The target is a HEAT repeat-containing protein from Micromonospora humi, possibly a single domain of it: MRAGAVRGLGLLGVPLDALRSRVDDPDWWVRAAVAGVLATGLRRWPAGRPLLAGLSEDTDATVRATASAALREPDDTR

The starting binder is a 125-residue nanobody: DVQLVESGGGLVQPGGSLRLSCAASGRPLSDYFVGWFRQAPGKEREFVVAITRGGVTVDAVSLEGRFTISRDNAKNTVYLQINSLRPEDTAVYYCASLNRPGGANLDYSSEYEYWGQGTLVTVSS

The predicted pose of the binder on its target:
């Protein structure tokens, strides 16, 4: 299942490139999983913010909410 | 379809500031993600900063917050403010736009559909 694989990549700390191919996945729950992983990993992947910004205007309300909430948090990439 | 024209480039001193403009015609820029990219001689095109349709901005971390994007919908124009200019900022600067619902890699130039011709910024060494 693609969403489970995305969540697994986040738990294992894999590189941002693995998530980039999923930001436009046809299934909303895959895109929501990407947003969730990026939201929890922003300190590790400051380059993840452009992906979250795109997802903040996703067609799915859950994806938008997850991405928008993550973007409202302070940037921890000091 | 939208047509984009950059302006405001020129020769500046290190430590200076410059504001570039990206004027659009054909369609409102407020319908698009808008990004700024740059290409220095001999280098690949590099992401600088982008703004979402909803006004969220993101920038390249390597540029240390020196680049700021803003949008004036009444003028159908997007701006790039460049502060604390350095010789390595010498490049042709391009604005680009993307109209796609859902997720996009806003820092990837291949995502963007419409491009301006570019405006040259030269920072004296």
């Amino acid at each position: 299942m693609r969403a489970g694989a995305v969540r697994g990549l986040g738990l294992l700390g894999v590189p941002l490139d693995a998530l980039r191919s999923r930001v436009d996945d046809p299934d909303w729950w895959v895109r929501a999983a990407v947003a969730g992983v990026l939201a929890t990993g922003l300190r590790r992947w400051p380059a993840g913010r452009p992906l979250l910004a795109g997802l903040s205007e996703d067609t799915d309300a859950t994806v938008r909410a997850t991405a928008s909430a993550a973007l409202r948090e302070p940037d921890d990439t000091r | 379809d939208v047509q984009l024209v950059e302006s405001g480039g020129g020769l500046v001193q290190p430590g200076g500031s410059l504001r570039l403009s990206c004027a659009a015609s054909g369609r409102p820029l407020s319908d698009y993600f808008v990004g700024w990219f740059r290409q220095a001689p001999g280098k690949e095109r590099e992401f600088v900063v982008a703004i979402t349709r909803g006004g969220v901005t993101v920038d390249a971390v390597s540029l240390e917050g020196r680049f700021t994007i803003s949008r004036d919908n009444a003028k159908n124009t997007v701006y790039l403010q460049i502060n604390s200019l350095r010789p390595e900022d010498t490049a042709v600067y391009y604005c680009a736009s993307l109209n796609r619902p859902g997720g996009a890699n806003l820092d990837y130039s291949s995502e963007y559909e419409y491009w301006g011709q570019g405006t040259l910024v030269t920072v004296s060494s």

The site centres on a target helix running from P46 to E57 and the loop after it, D58 and T59, with R20, V23 and D24 to one side. The binder's CDR2 meets that helix: T52, R53 and G54 hydrogen-bond to target E57, and V58 rests against target R49, P50 and A53. Binder F33, from CDR1, lies against target G54 and E57. In CDR3, L106 covers the helix, while N105, D107 and Y108 gather around target R20. Numbering is sequential along each chain, not an antibody scheme.

None of these binders has been made or assayed; every structure and binding effect is a prediction. Each variant is built on, and compared with, the best design so far, which I call the template.

V56L+G102L+G103F+A104T is predicted to weaken binding severely, and the variant has no reliable placement on the target. In the template, binder V56, G102 and A104 only graze the surface, while the backbone of G103 hydrogen-bonds to target D58. Enlarging three consecutive small residues may crowd CDR3 or distort its turn, though no single change can be blamed.

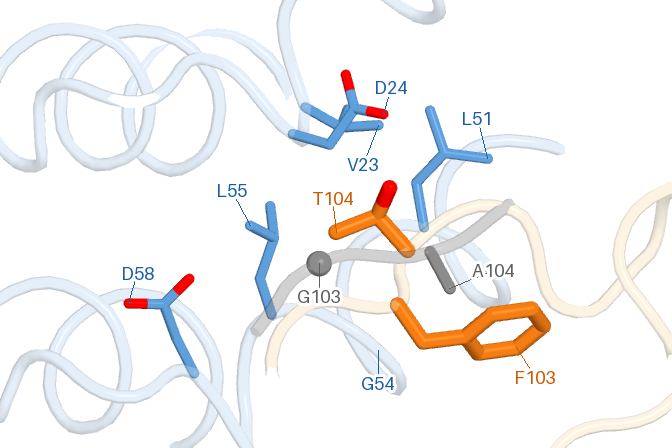
G103F and A104T near target V23, L51, G54 and D58, with old side chains in gray, new ones in orange and target residues in blue. Dashes in these pictures mark polar contacts in a single prediction; only those that persist from model to model count as bonds in the text.

With Y108E, the binder is expected to underperform the template. The tyrosine lies against target R20 and hydrogen-bonds to it, whereas the glutamate makes no lasting contact, despite its complementary charge. A new salt bridge from binder R100 to target D24 does not compensate. I infer that position 108 needs a side chain that can lie along the arginine.

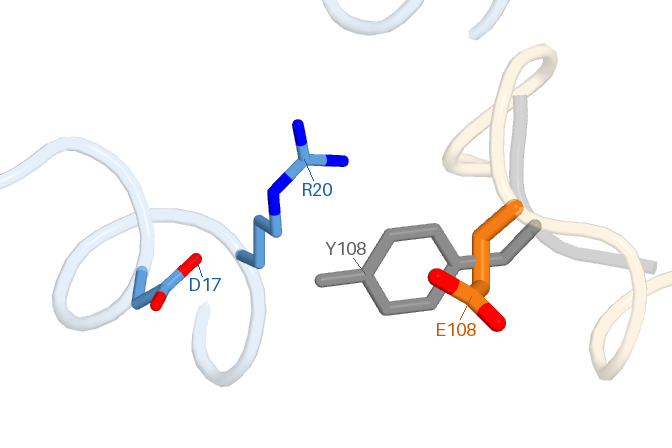
Y108E, with target D17 and R20.

The A104Q variant is predicted to bind about as tightly as the template. Glutamine, like alanine, only brushes target V23, P50, L51 and G54. The longer side chain is accommodated but finds no partner, so A104 stays.

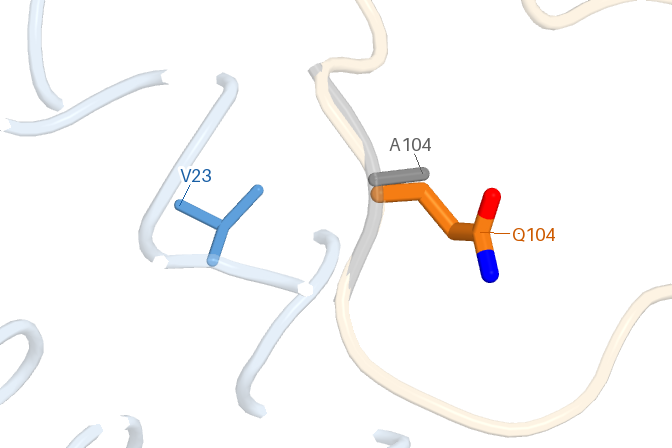
A104Q, with target V23.

After T52K+R53H+G54I+G102Q, the predicted affinity is far lower, and the complex cannot be modelled with confidence. Three of these changes replace the CDR2 residues that hold target E57 through hydrogen bonds and a salt bridge; the fourth replaces a lightly engaged CDR3 glycine. Lysine might seem a natural partner for E57, but binder T52 sits close against the helix, where a long side chain may not fit. The individual effects cannot be separated here.

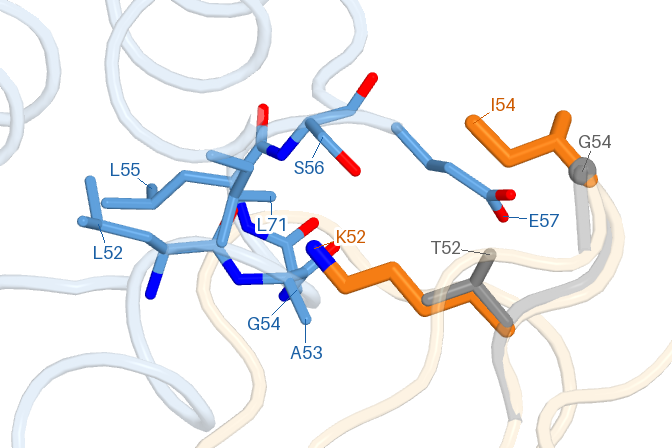
T52K and G54I, with the variant laid onto the template's pose, beside target L52 to E57 and L71.

Introducing V58Y sharply lowers the predicted affinity. The binder's valine fits against target R49, P50 and A53, and with tyrosine no dependable pose remains. Proline and alanine offer a shallow nonpolar surface, and an aromatic ring probably holds the binder too far off it.

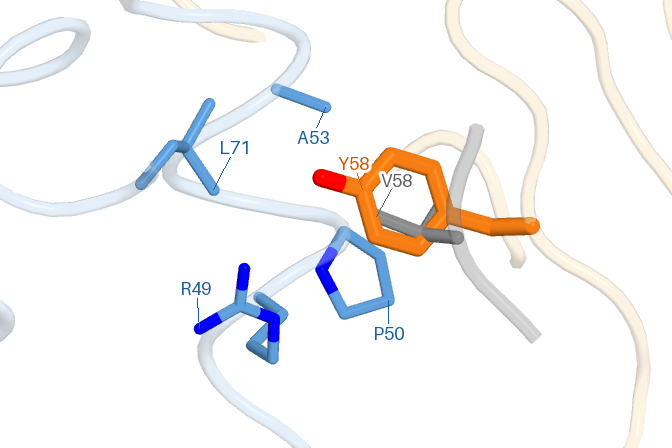
V58Y, with target R49, P50, A53 and L71.

V58Y+A104G+N105F+L106S also weakens modelled binding greatly and leaves the docking uncertain. It removes the side chain of binder N105, which hydrogen-bonds to target R20, and puts a small polar residue where L106 covers target P50, A53 and G54. Since V58Y is so damaging alone, we learn little about the other three changes.

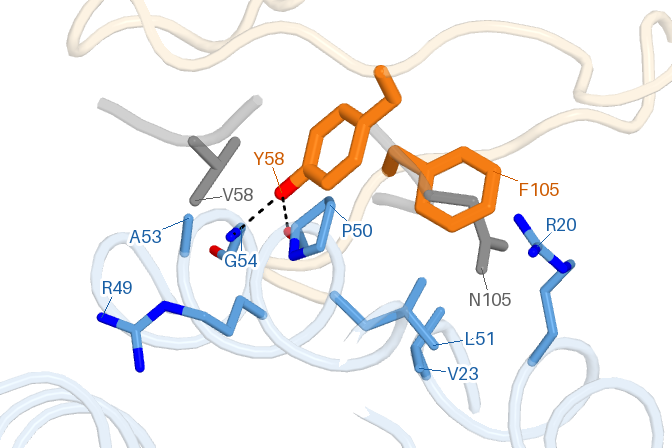
N105F and V58Y, with target R20, V23, R49, P50 and A53.

With R53H alone, the binder is expected to track the template closely. Histidine still leans on target E57, but the salt bridge and backbone hydrogen bond at this position disappear, as does the bond from binder G103 to target D58. Those interactions look dispensable here, perhaps because binder T52 and G54 still hold the glutamate. The template keeps R53.

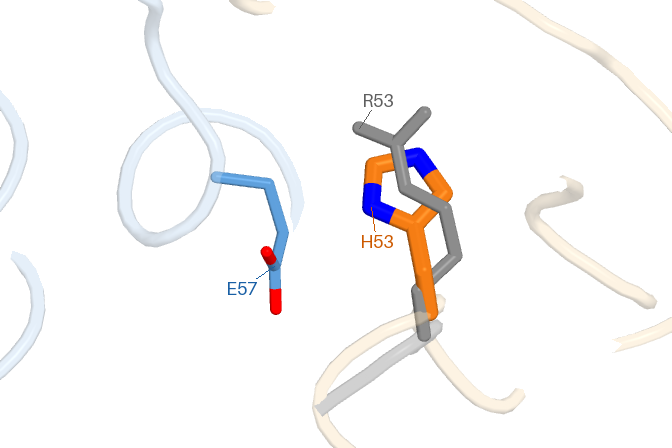
R53H, with target E57.

The R53S+V56I variant likewise matches the template in predicted binding. Serine hardly reaches target E57, and binder F33 loses its contact with target G54, while isoleucine settles against target L71, which valine only skimmed. A small gain may offset a small loss, or neither change may matter much. Neither is kept.

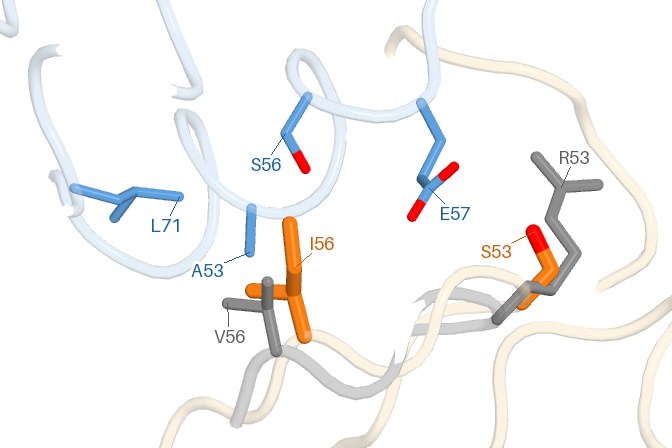
V56I and R53S, with target A53, S56, E57 and L71.

After V58M, the predicted affinity is lower, though the drop is smaller than with tyrosine. Again no trustworthy pose takes the place of valine's fit against target R49, P50 and A53. Methionine is nonpolar and flexible, so hydrophobicity alone is evidently not enough; both substitutions suggest that this spot needs a compact side chain.

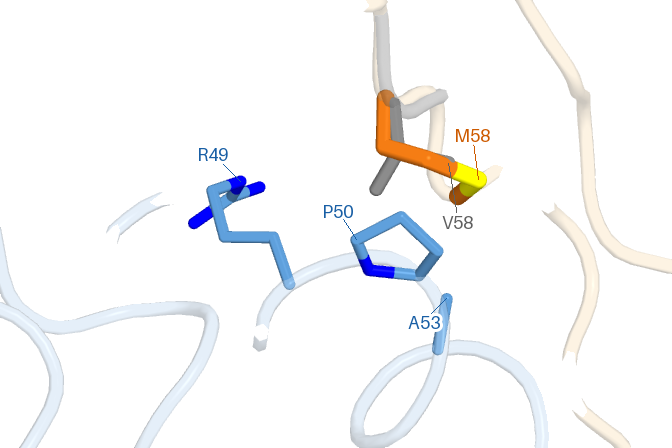
V58M, with target R49, P50 and A53.

Introducing F33Y+D107M lowers the predicted affinity drastically, with no settled binding mode. One change adds a hydroxyl to the ring lying against target G54 and E57. The other removes the aspartate that forms a salt bridge with target R20 and touches P50. The lost charge is a plausible cause, but this pair cannot establish it.

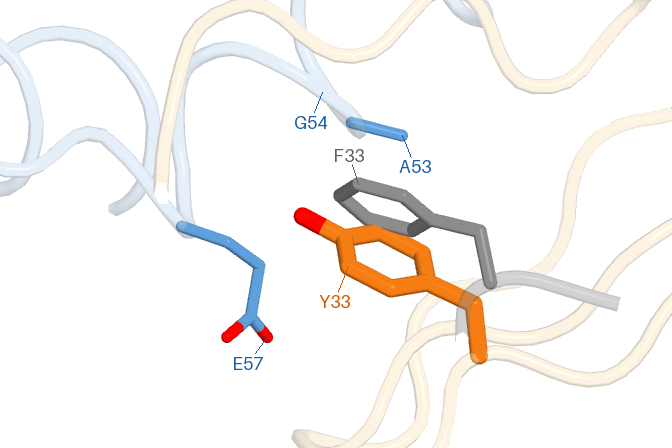
F33Y, with target A53, G54 and E57.

D107G on its own is predicted to weaken binding severely, and the binder's position becomes uncertain. Glycine gives up both the salt bridge to target R20 and the contact with P50, and may loosen CDR3 as well. Unlike the salt bridge at binder position 53, this one appears to belong to an anchoring residue.

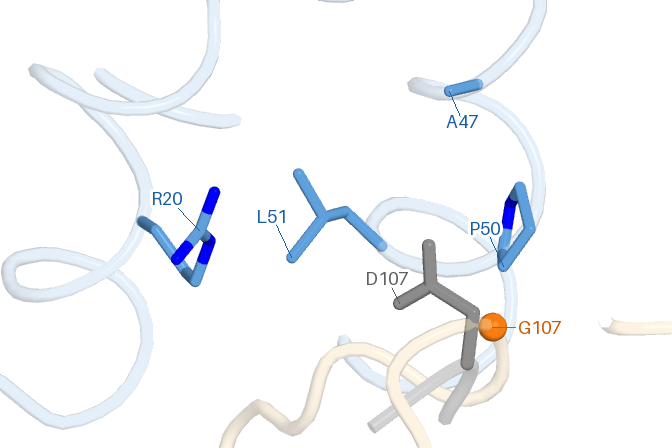
D107G, with target R20, A47, P50 and L51.

With R53K+R100Y+L106S+D107L, the binder is expected to fall far short of the template. No reliable complex emerges. Position 53 has already tolerated substitution, and binder R100 only grazes target D24, so suspicion falls on the loss of L106 from the helix and D107 from target R20. Every replacement of D107 has come with a large predicted loss, although only glycine was examined alone.

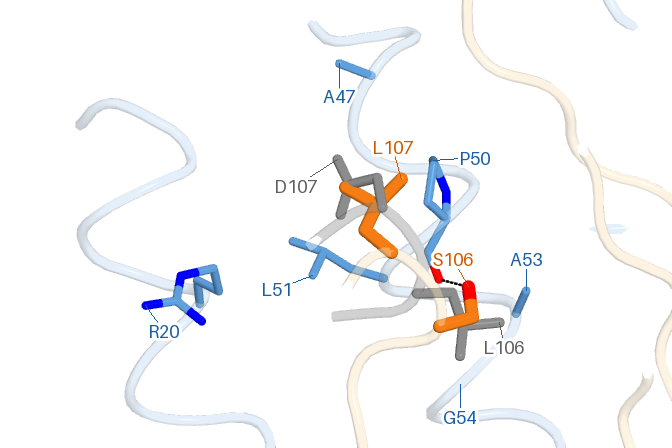
D107L and L106S, with target R20, P50, A53 and G54.

The G54N+G103T variant is predicted to bind less tightly than the template. Locally, both changes look attractive: asparagine keeps the backbone bond to target E57 and adds a side-chain bond, and threonine nestles against target V23, G54 and L55 while hydrogen-bonding to D58. Elsewhere, however, binder F33 loses target G54 and binder L106 loses target P50. The added bulk may shift the binder on the helix, trading established packing for new contacts.

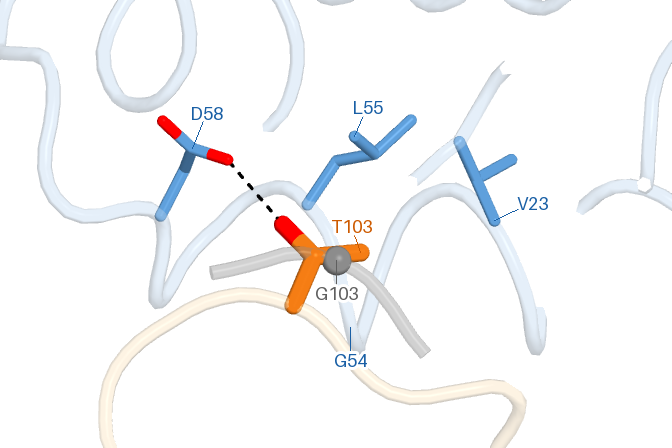
G103T, with target V23, G54, L55 and D58.

After R100K+L106V, the predicted affinity is higher, and this variant becomes the template. Lysine lies against target D24 and forms a salt bridge, where arginine made only glancing contact. Valine keeps target P50 but no longer reaches A53 or G54. The contacts point to lysine as the helpful change, perhaps because its length suits the distance to D24, though the two changes arrive together.

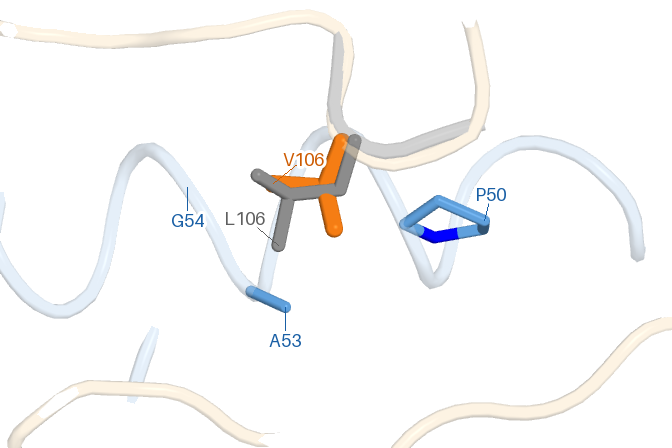
L106V, with target P50, A53 and G54.

Introducing G54K+V56K+G102N+Y108L raises the predicted affinity again, and all four changes enter the template. Binder N102 now contacts target R31, D58 and T59 and hydrogen-bonds to T59, engaging a loop that glycine merely skirted. K54 keeps the backbone bond to target E57 and lies against that residue, although its charge comes close to target R64. K56 rests on target S56, and binder R53 gains a bond to the backbone of E57.

L108 gives up tyrosine's hydrogen bond but stays against target R20, which fits the idea that packing is what the glutamate lacked. N102 makes the most conspicuous new contacts, but the credit belongs to the set.

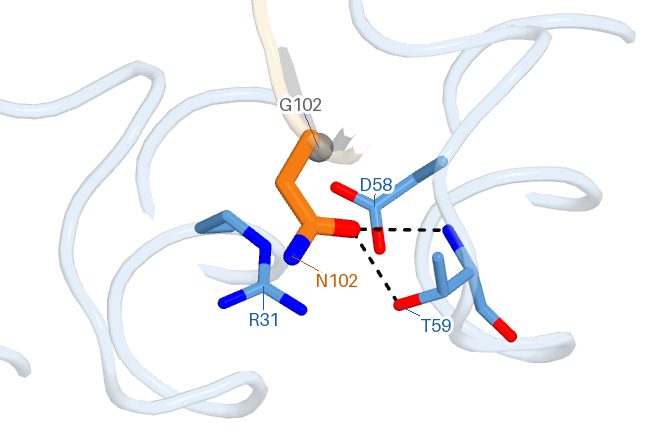
G102N, with target R31, D58 and T59.

V106L, a return to the original leucine, improves predicted binding and is kept. The longer side chain again covers target A53 and G54 as well as P50. Binder P101 also gains a backbone-to-backbone hydrogen bond with target T59, while N102 packs less closely there. Leucine's advantage in this background supports the reading that the earlier pair gained through R100K, in spite of the valine.

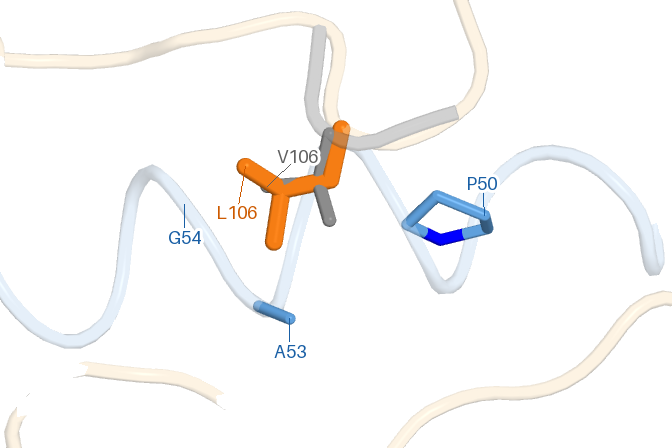
V106L, with target P50, A53 and G54.

That variant is the best of the run. It differs from the start by G54K+V56K+R100K+G102N+Y108L, is predicted to bind far better, and has a confidently modelled interface.

Its sequence is: DVQLVESGGGLVQPGGSLRLSCAASGRPLSDYFVGWFRQAPGKEREFVVAITRKGKTVDAVSLEGRFTISRDNAKNTVYLQINSLRPEDTAVYYCASLNKPNGANLDLSSEYEYWGQGTLVTVSS

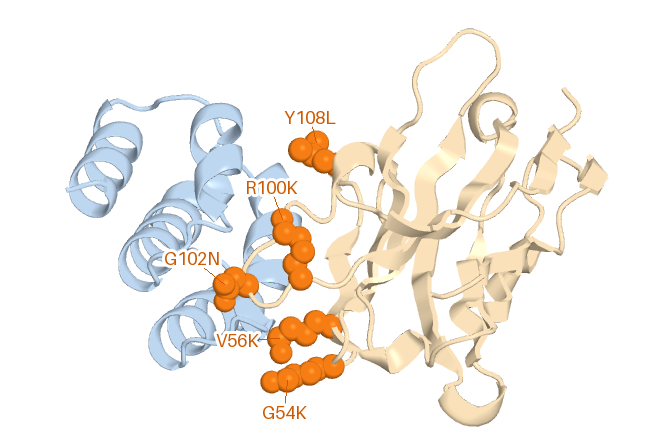
The whole final complex, with the target in pale blue, the binder in pale orange and the side chains that differ from the start as orange spheres.

The predictions favor a binder that fits closely over the target helix at P50, A53 and G54 and holds the charged residues on either side. On the helix, they favor compact valine at binder position 58 and the reach of leucine at 106. At target R20, they favor aspartate at 107 and a side chain that can pack at 108, such as tyrosine or leucine, with N105 hydrogen-bonding alongside. The best design also retains F33 and T52 at target E57, though neither these nor N105 was changed alone.

Around that core, the predictions favor lysine at binder position 100 for target D24 and asparagine at 102 for the T59 loop, with lysines at 54 and 56, all on the evidence of combined changes. Positions 53 and 104 tolerate some variation. They argue against enlarging V58, replacing D107 or putting glutamate at 108 merely to match a charge, and, less firmly, against adding bulk at G103.